A nanobody against a tail assembly chaperone, one mutation at a time

The surface this nanobody covers on its target, a tail assembly chaperone, is mostly helical. It brings together two separate stretches of the chain, with leucines and methionines lying among polar and charged residues and a short loop at one side. All structures and changes in binding described here come from computation, and none has been measured.

The target sequence is: MFDVTTLSKRYFGLRLTVEADDGKRDIDLEIEPPKLKTMKRLMALSKSGEDENQIDMLTDAMQKLLSKNKSGYKVPRELIEELNFDELQAILEAFLSWIAEVQNQKN

The starting nanobody is: DVQLQESGGGLVQAGGSLRLSCAASGSTDSIFFSGWWRQAPGKEREFVARISWWGYTRLADSVKGRFTISIDSAENTLALQMNRLKPEDTAVYYCFALSFAYYWGQGTQVTVSS

Modelled complex:
Amino acid sequence: MFDVTTLSKRYFGLRLTVEADDGKRDIDLEIEPPKLKTMKRLMALSKSGEDENQIDMLTDAMQKLLSKNKSGYKVPRELIEELNFDELQAILEAFLSWIAEVQNQKN
Amino acid sequence: DVQLQESGGGLVQAGGSLRLSCAASGSTDSIFFSGWWRQAPGKEREFVARISWWGYTRLADSVKGRFTISIDSAENTLALQMNRLKPEDTAVYYCFALSFAYYWGQGTQVTVSS
Repeated sequence: MFDVTTLSKRYFGLRLTVEADDGKRDIDLEIEPPKLKTMKRLMALSKSGEDENQIDMLTDAMQKLLSKNKSGYKVPRELIEELNFDELQAILEAFLSWIAEVQNQKN
Repeated sequence: DVQLQESGGGLVQAGGSLRLSCAASGSTDSIFFSGWWRQAPGKEREFVARISWWGYTRLADSVKGRFTISIDSAENTLALQMNRLKPEDTAVYYCFALSFAYYWGQGTQVTVSS
């Protein structure tokens, strides 16, 4: 019997550096597979073209995406804003590649 | 589903240039990254270049300064301009698109003779 809940327990591993009261710390996140709503939000980004609004949309989408993790850690917006744009895109690329690999395992 | 069709491969002498094109059709609205990988005989597939939907590029060190990746907005095609070609650039070049899955073209042969 195929169990949908088993699929939802695979995680994408990501390490972020955050500023804490005592200095910088690394946080390891286990990001949940995206729900359809999350995928639709990402699709809207690919249609927007480059402008200031799209940067804010990407920041919001990435914050929400990364905040869906095994430990329940809510990623502060300022942590996302400390990443440079190349790093943010690299995270998205790695996440999308991971999704593509999970789909291949269904075969 | 996204279908990719490559063109522009061929035989060229070392030091010459080629321009590869990749046409995408189907559900292209959700493509976030597209680019090129290559595979030489007896070797594993090797990353060449990719471009994001924002226009940000990343190239392999072995091709930096010689290859340029771009999107031709008039034709909605991905292009790879390859200059100062070397025999070691000989490979089958595969176009890819990344959305929520990888989509691959059929490959186009590039042969660089000395």

Residues are numbered sequentially along each chain, without an antibody numbering scheme. All three of the nanobody's binding loops, CDR1, CDR2 and CDR3, reach the target. Each round makes one mutation in the incumbent, the best design so far, and is judged against it. Mutated positions always belong to the binder.

What happens with W to I at position 53, in CDR2? The modelled interaction gets stronger, and the variant becomes the incumbent. The tryptophan lies against the target's S46 and L92 and hydrogen bonds to the backbone of its L45. Isoleucine keeps only the S46 contact, but the binder's neighbouring W54 now reaches target L92 and hydrogen bonds to target Q54. A smaller residue at 53 may let the adjacent tryptophan settle more favorably.

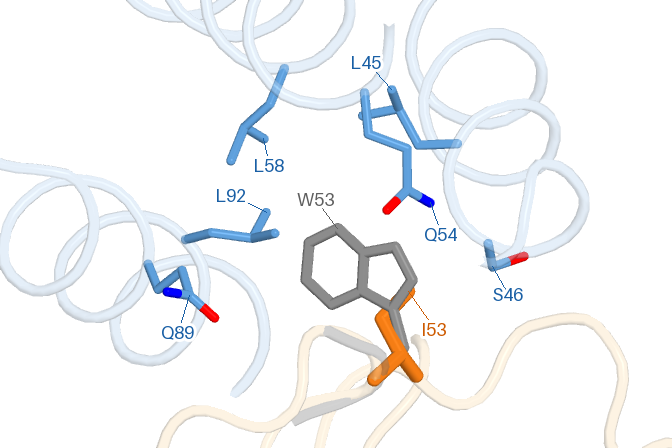
W to I at position 53, with the old side chain in gray, the new one in orange, and target residues including L45, S46, Q54 and L92 in blue. In every panel, a dashed line is a polar contact in that particular model; the text counts only contacts that most of the models share.

How does the design respond to Y to S at position 56, in the same loop? This mutation is predicted to be helpful and is carried forward. Tyrosine rests on the target's F85 and Q89, whereas serine offers its hydroxyl to the acidic D86. That hydrogen bond seems to suit the spot better than a bulky ring, even though binder F32 loses contact with target L92 and binder W54 gives up its bond to target Q54.

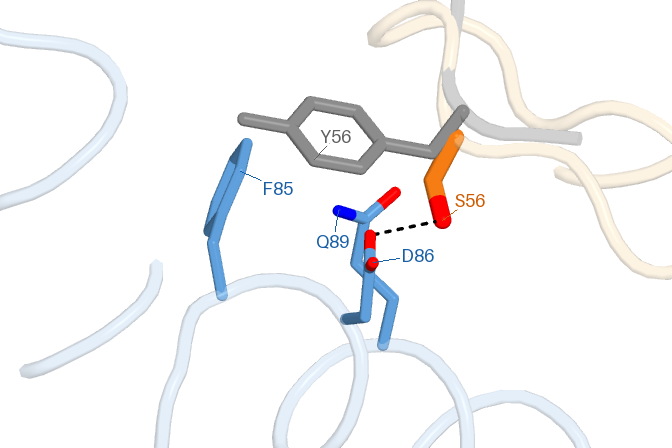
Y to S at position 56, beside target residues F85, D86 and Q89.

What about F to M at position 33, in CDR1? It is predicted to weaken binding greatly, so the incumbent stays. The phenylalanine spreads across Q89, L92, E93 and L96 on a target helix. The methionine variant cannot be placed on the target with any certainty, so its contacts are unknown. One possibility is that a flexible chain cannot stand in for a broad, rigid ring here.

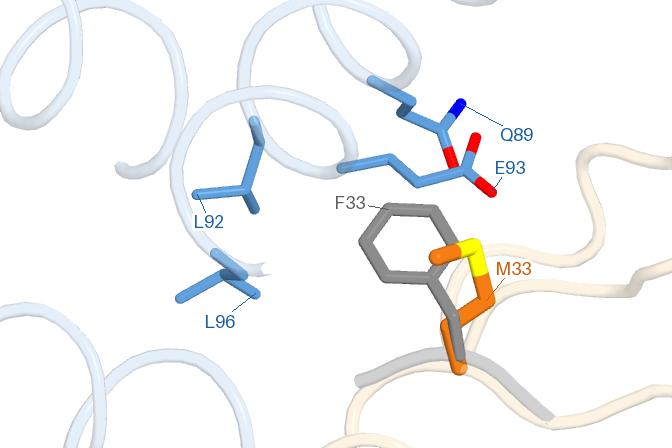
F to M at position 33, with the variant overlaid on the earlier design's pose near target Q89, L92, E93 and L96.

Does S to G at position 30, also in CDR1, change anything? It is predicted to strengthen binding, and this design takes over as the incumbent. Serine only grazes the target's M43 and S46, while glycine makes a backbone hydrogen bond to S46, which binder D29 stops making. Binder F32 also gains contact with target L45 and L92, and binder I53 with target G49. Glycine allows backbone shapes that other residues resist, which may help the loop fit the helix.

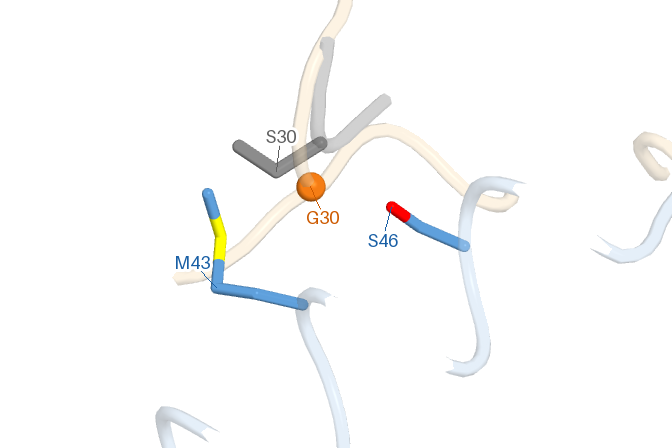
S to G at position 30, near target residues M43 and S46.

What follows from R to K at position 50, in CDR2? The swap is predicted to be harmless but no improvement, so arginine is retained. Both side chains lie against the target's E93 and form a salt bridge with it, suggesting that either positive group will serve. Elsewhere, binder S56 gains a hydrogen bond to target Q89, while binder R58 loses its salt bridge to E93 and binder W54 its hydrogen bond to target S48.

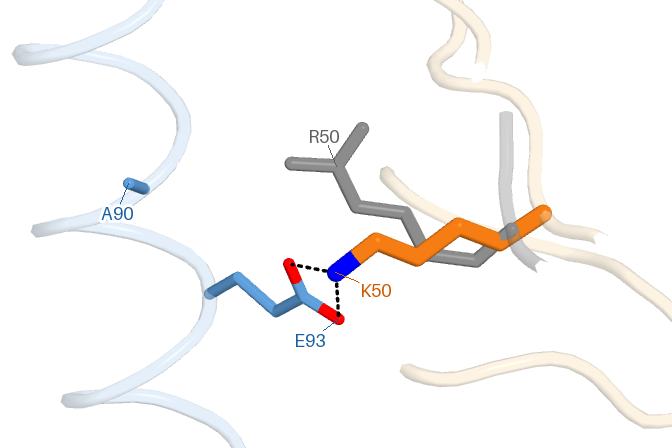
R to K at position 50, with target residues A90 and E93.

And R to F at position 50? The modelled interaction gets weaker, and the mutation is dropped. Phenylalanine still touches the target's E93 but cannot pair with its charge, and the salt bridge from binder R58 disappears too. Binder L98 gains contact with E93, yet nonpolar neighbours are probably poor compensation for a carboxylate that has lost its positive partners.

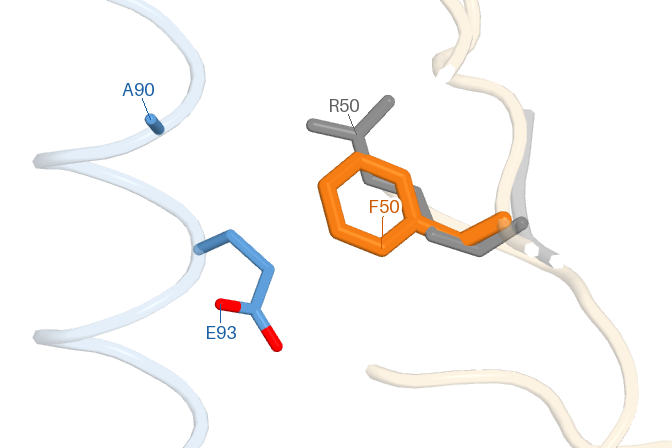
R to F at position 50, shown with the target's A90 and E93.

How does S to V at position 52, in CDR2, fare? It is predicted to be very harmful, and serine stays. The serine hydrogen bonds to the target's Q89, whereas valine can only press against it. Binder F33 also loses its contact with Q89. The likely cost is twofold: the glutamine loses a polar partner, and the branched side chain disturbs the fit of the nearby ring.

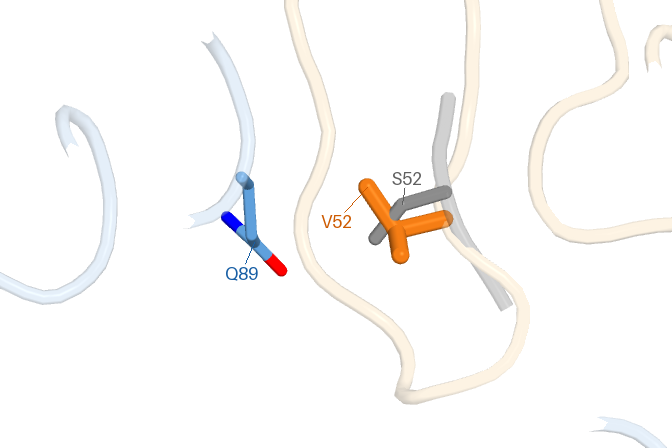
S to V at position 52, next to target residue Q89.

What does I to G at position 53 do? Predicted binding weakens, leaving the incumbent in place. Isoleucine touches the target's S46 and G49, but glycine makes no lasting contact, and binder F32 loses its hold on target L45 and L92. Taken with the tryptophan comparison, this suggests that position 53 prefers a side chain of moderate size, enough to cover the surface without crowding its neighbours.

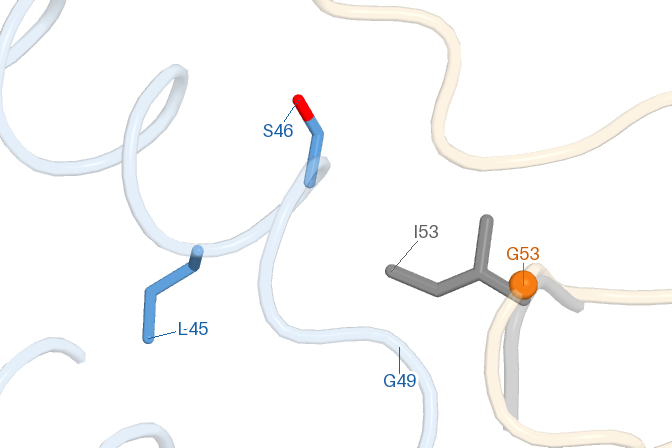
I to G at position 53, with target residues L45, S46 and G49.

In CDR3, what is the effect of L to S at position 98? The mutation is predicted to be harmful and is not kept. Leucine sits against the target's L96 and S97, while the shorter serine merely brushes L96. Burying one leucine against another is generally favorable, and a small polar residue probably leaves this patch poorly covered.

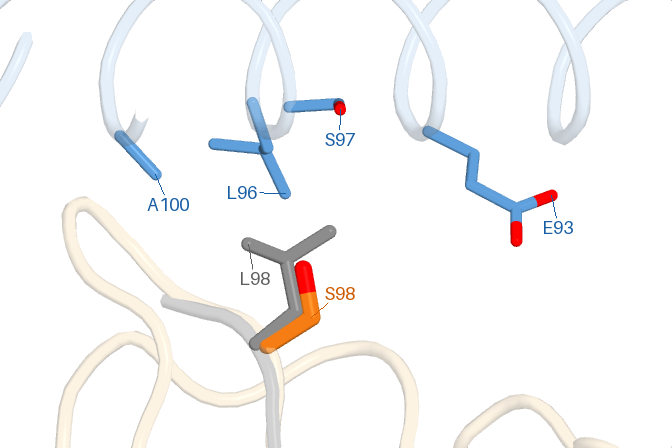
L to S at position 98, alongside target E93, L96, S97 and A100.

Back in CDR1, what comes of F to L at position 33? The modelled interaction gets much weaker, so phenylalanine remains. Of the ring's contacts with target Q89, L92, E93 and L96, leucine preserves only the one with E93. Binder Y102 also stops resting against target S97. With both leucine and methionine faring so badly, hydrophobicity alone appears insufficient, and the ring's size and flat shape probably matter.

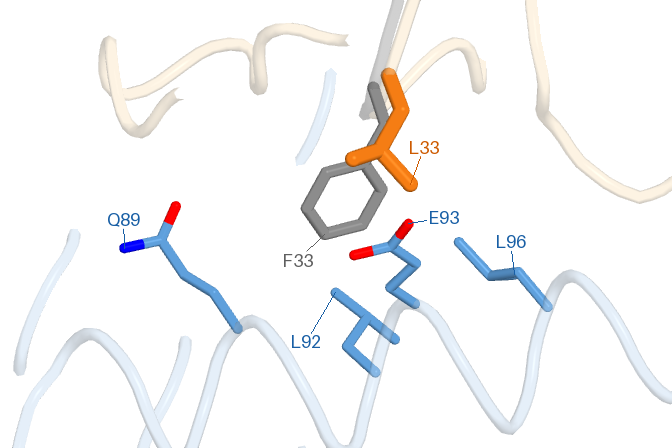
F to L at position 33, facing target Q89, L92, E93 and L96.

Next door, how does F to Q at position 32 turn out? It is predicted to weaken binding and is set aside. Phenylalanine lies among the target's L42, L45, S46, L92 and L96, spanning both stretches of the site. Glutamine keeps the L96 contact and adds a hydrogen bond to the backbone of L42. That bond apparently does not repay the cost of putting a polar amide among leucines.

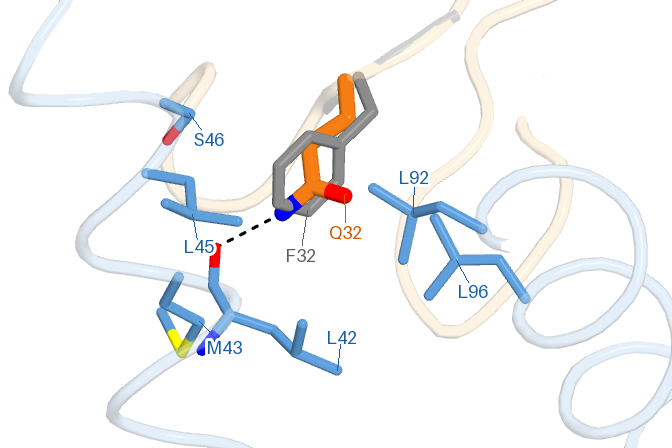
F to Q at position 32, among target residues including L42, L45, L92 and L96.

What happens after R to N at position 58, in CDR2? Predicted binding is essentially unchanged, and the incumbent stands. Arginine forms a salt bridge with the target's E93, while asparagine has no consistent partner, so this bridge seems dispensable with binder R50 still present. The contacts from binder I53 to target G49 and from binder W54 to target S48 vanish as well. Many of the weaker variants also lose these, but this round suggests that their loss alone explains little.

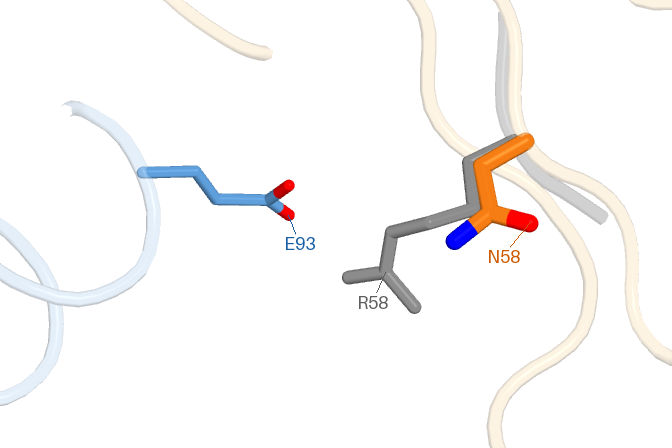
R to N at position 58, with target residue E93.

Where does R to Y at position 50 lead? It is predicted to be harmful, and arginine again stays. Tyrosine lies against the target's E93 without a salt bridge, and new contacts from binder S56 to target Q89 and binder L98 to E93 do not make up the difference. Since lysine is tolerated and both aromatic replacements do worse, positive charge is the likeliest requirement here.

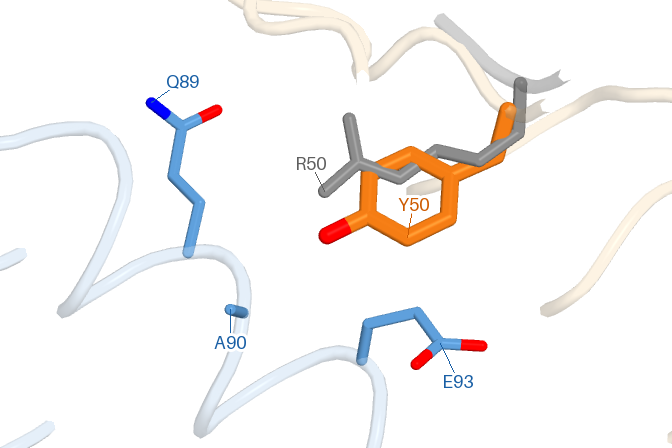
R to Y at position 50, near target Q89, A90 and E93.

Does S to T at position 56 make a difference? The modelled interaction is about as strong as before, so serine is kept. The hydrogen bond to the target's D86 gives way to one with Q89, which threonine also leans against. A small hydroxyl-bearing side chain seems to suit this position whichever partner it finds.

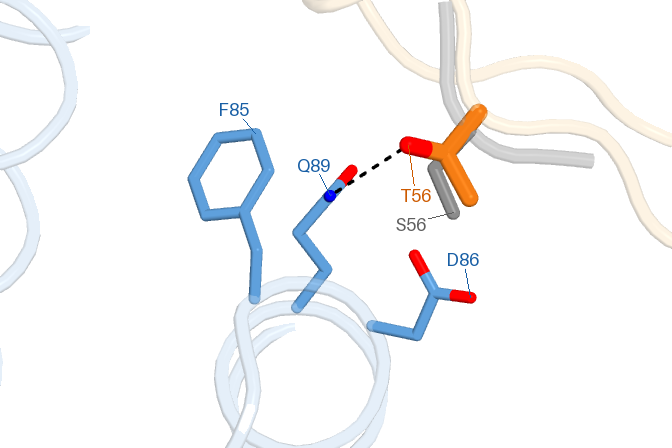
S to T at position 56, beside the target's F85, D86 and Q89.

What results from F to M at position 32? The change is predicted to be harmless, though it does not displace the incumbent. Methionine keeps the ring's contacts with target S46 and L96 and loses those with L42, L45 and L92, while binder S56 gains contact with target Q89. The contacts alone do not explain why this costs so little. The contrast with glutamine suggests that nonpolar character matters more here than a ring.

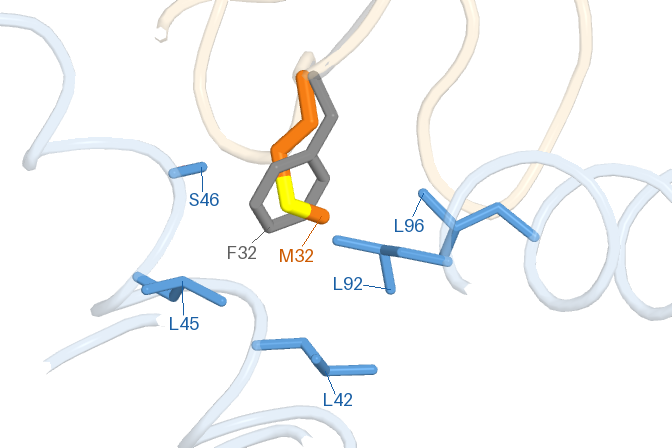
F to M at position 32, with target L42, L45, S46, L92 and L96.

How about S to D at position 99, in CDR3? The modelled interaction weakens, and the mutation is discarded. Serine and aspartate both only skim the target's L96, and the contacts lost elsewhere are the same ones lost harmlessly with asparagine at position 58. The added negative charge may be unwelcome, but the contacts offer no clear explanation.

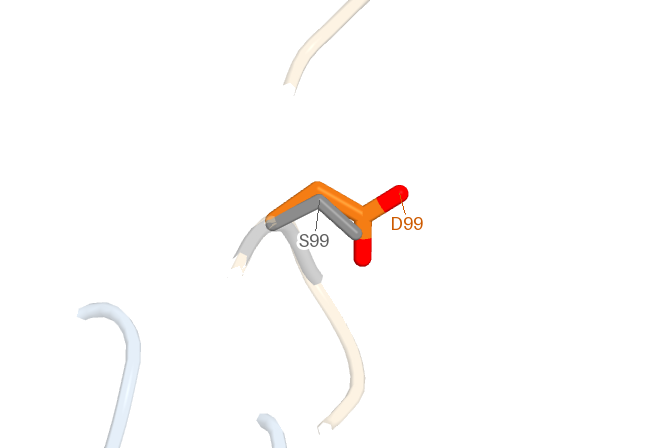
S to D at position 99, with no target residue close enough to be drawn.

The best design overall carries W to I at position 53, Y to S at position 56 and S to G at position 30. It is predicted to bind far more strongly than the starting nanobody, and its interface is modelled with confidence.

Its sequence is: DVQLQESGGGLVQAGGSLRLSCAASGSTDGIFFSGWWRQAPGKEREFVARISIWGSTRLADSVKGRFTISIDSAENTLALQMNRLKPEDTAVYYCFALSFAYYWGQGTQVTVSS

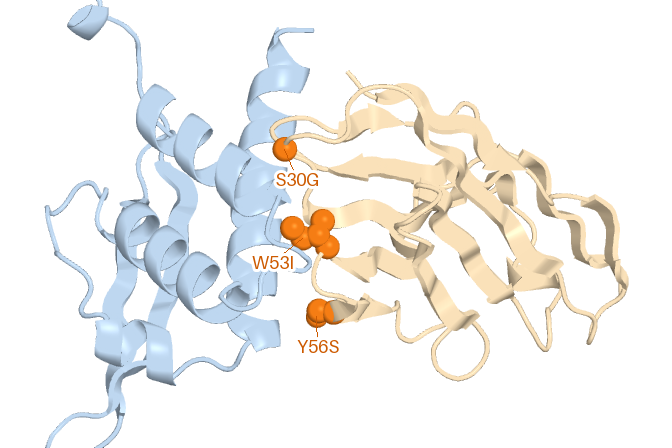
The whole final complex, with the target in pale blue, the binder in pale orange and the side chains that differ from the start as orange spheres.

For this target, the predictions favor a binder that covers the leucine-rich patch around the target's L42, L92 and L96 with nonpolar side chains. Binder position 33 strongly prefers phenylalanine to the alternatives tried, position 32 accepts phenylalanine or methionine, and position 98 does better with leucine than serine. The binder's W54 and F100 also make broad contact, and its D29 and Y102 pair with target K47 and S97 respectively, though no round tests these positions.

Around that patch, the predictions favor matched polar partners: a positive charge at binder position 50 for target E93, serine at 52 for target Q89, and serine or threonine at 56 for target D86 or Q89. They also prefer glycine at 30 and the mid-sized isoleucine at 53, while the arginine at 58 appears optional. They argue against methionine or leucine at 33 and valine at 52 above all, and also against aromatic residues at 50, polar replacements at 32 and 98, glycine at 53 and aspartate at 99.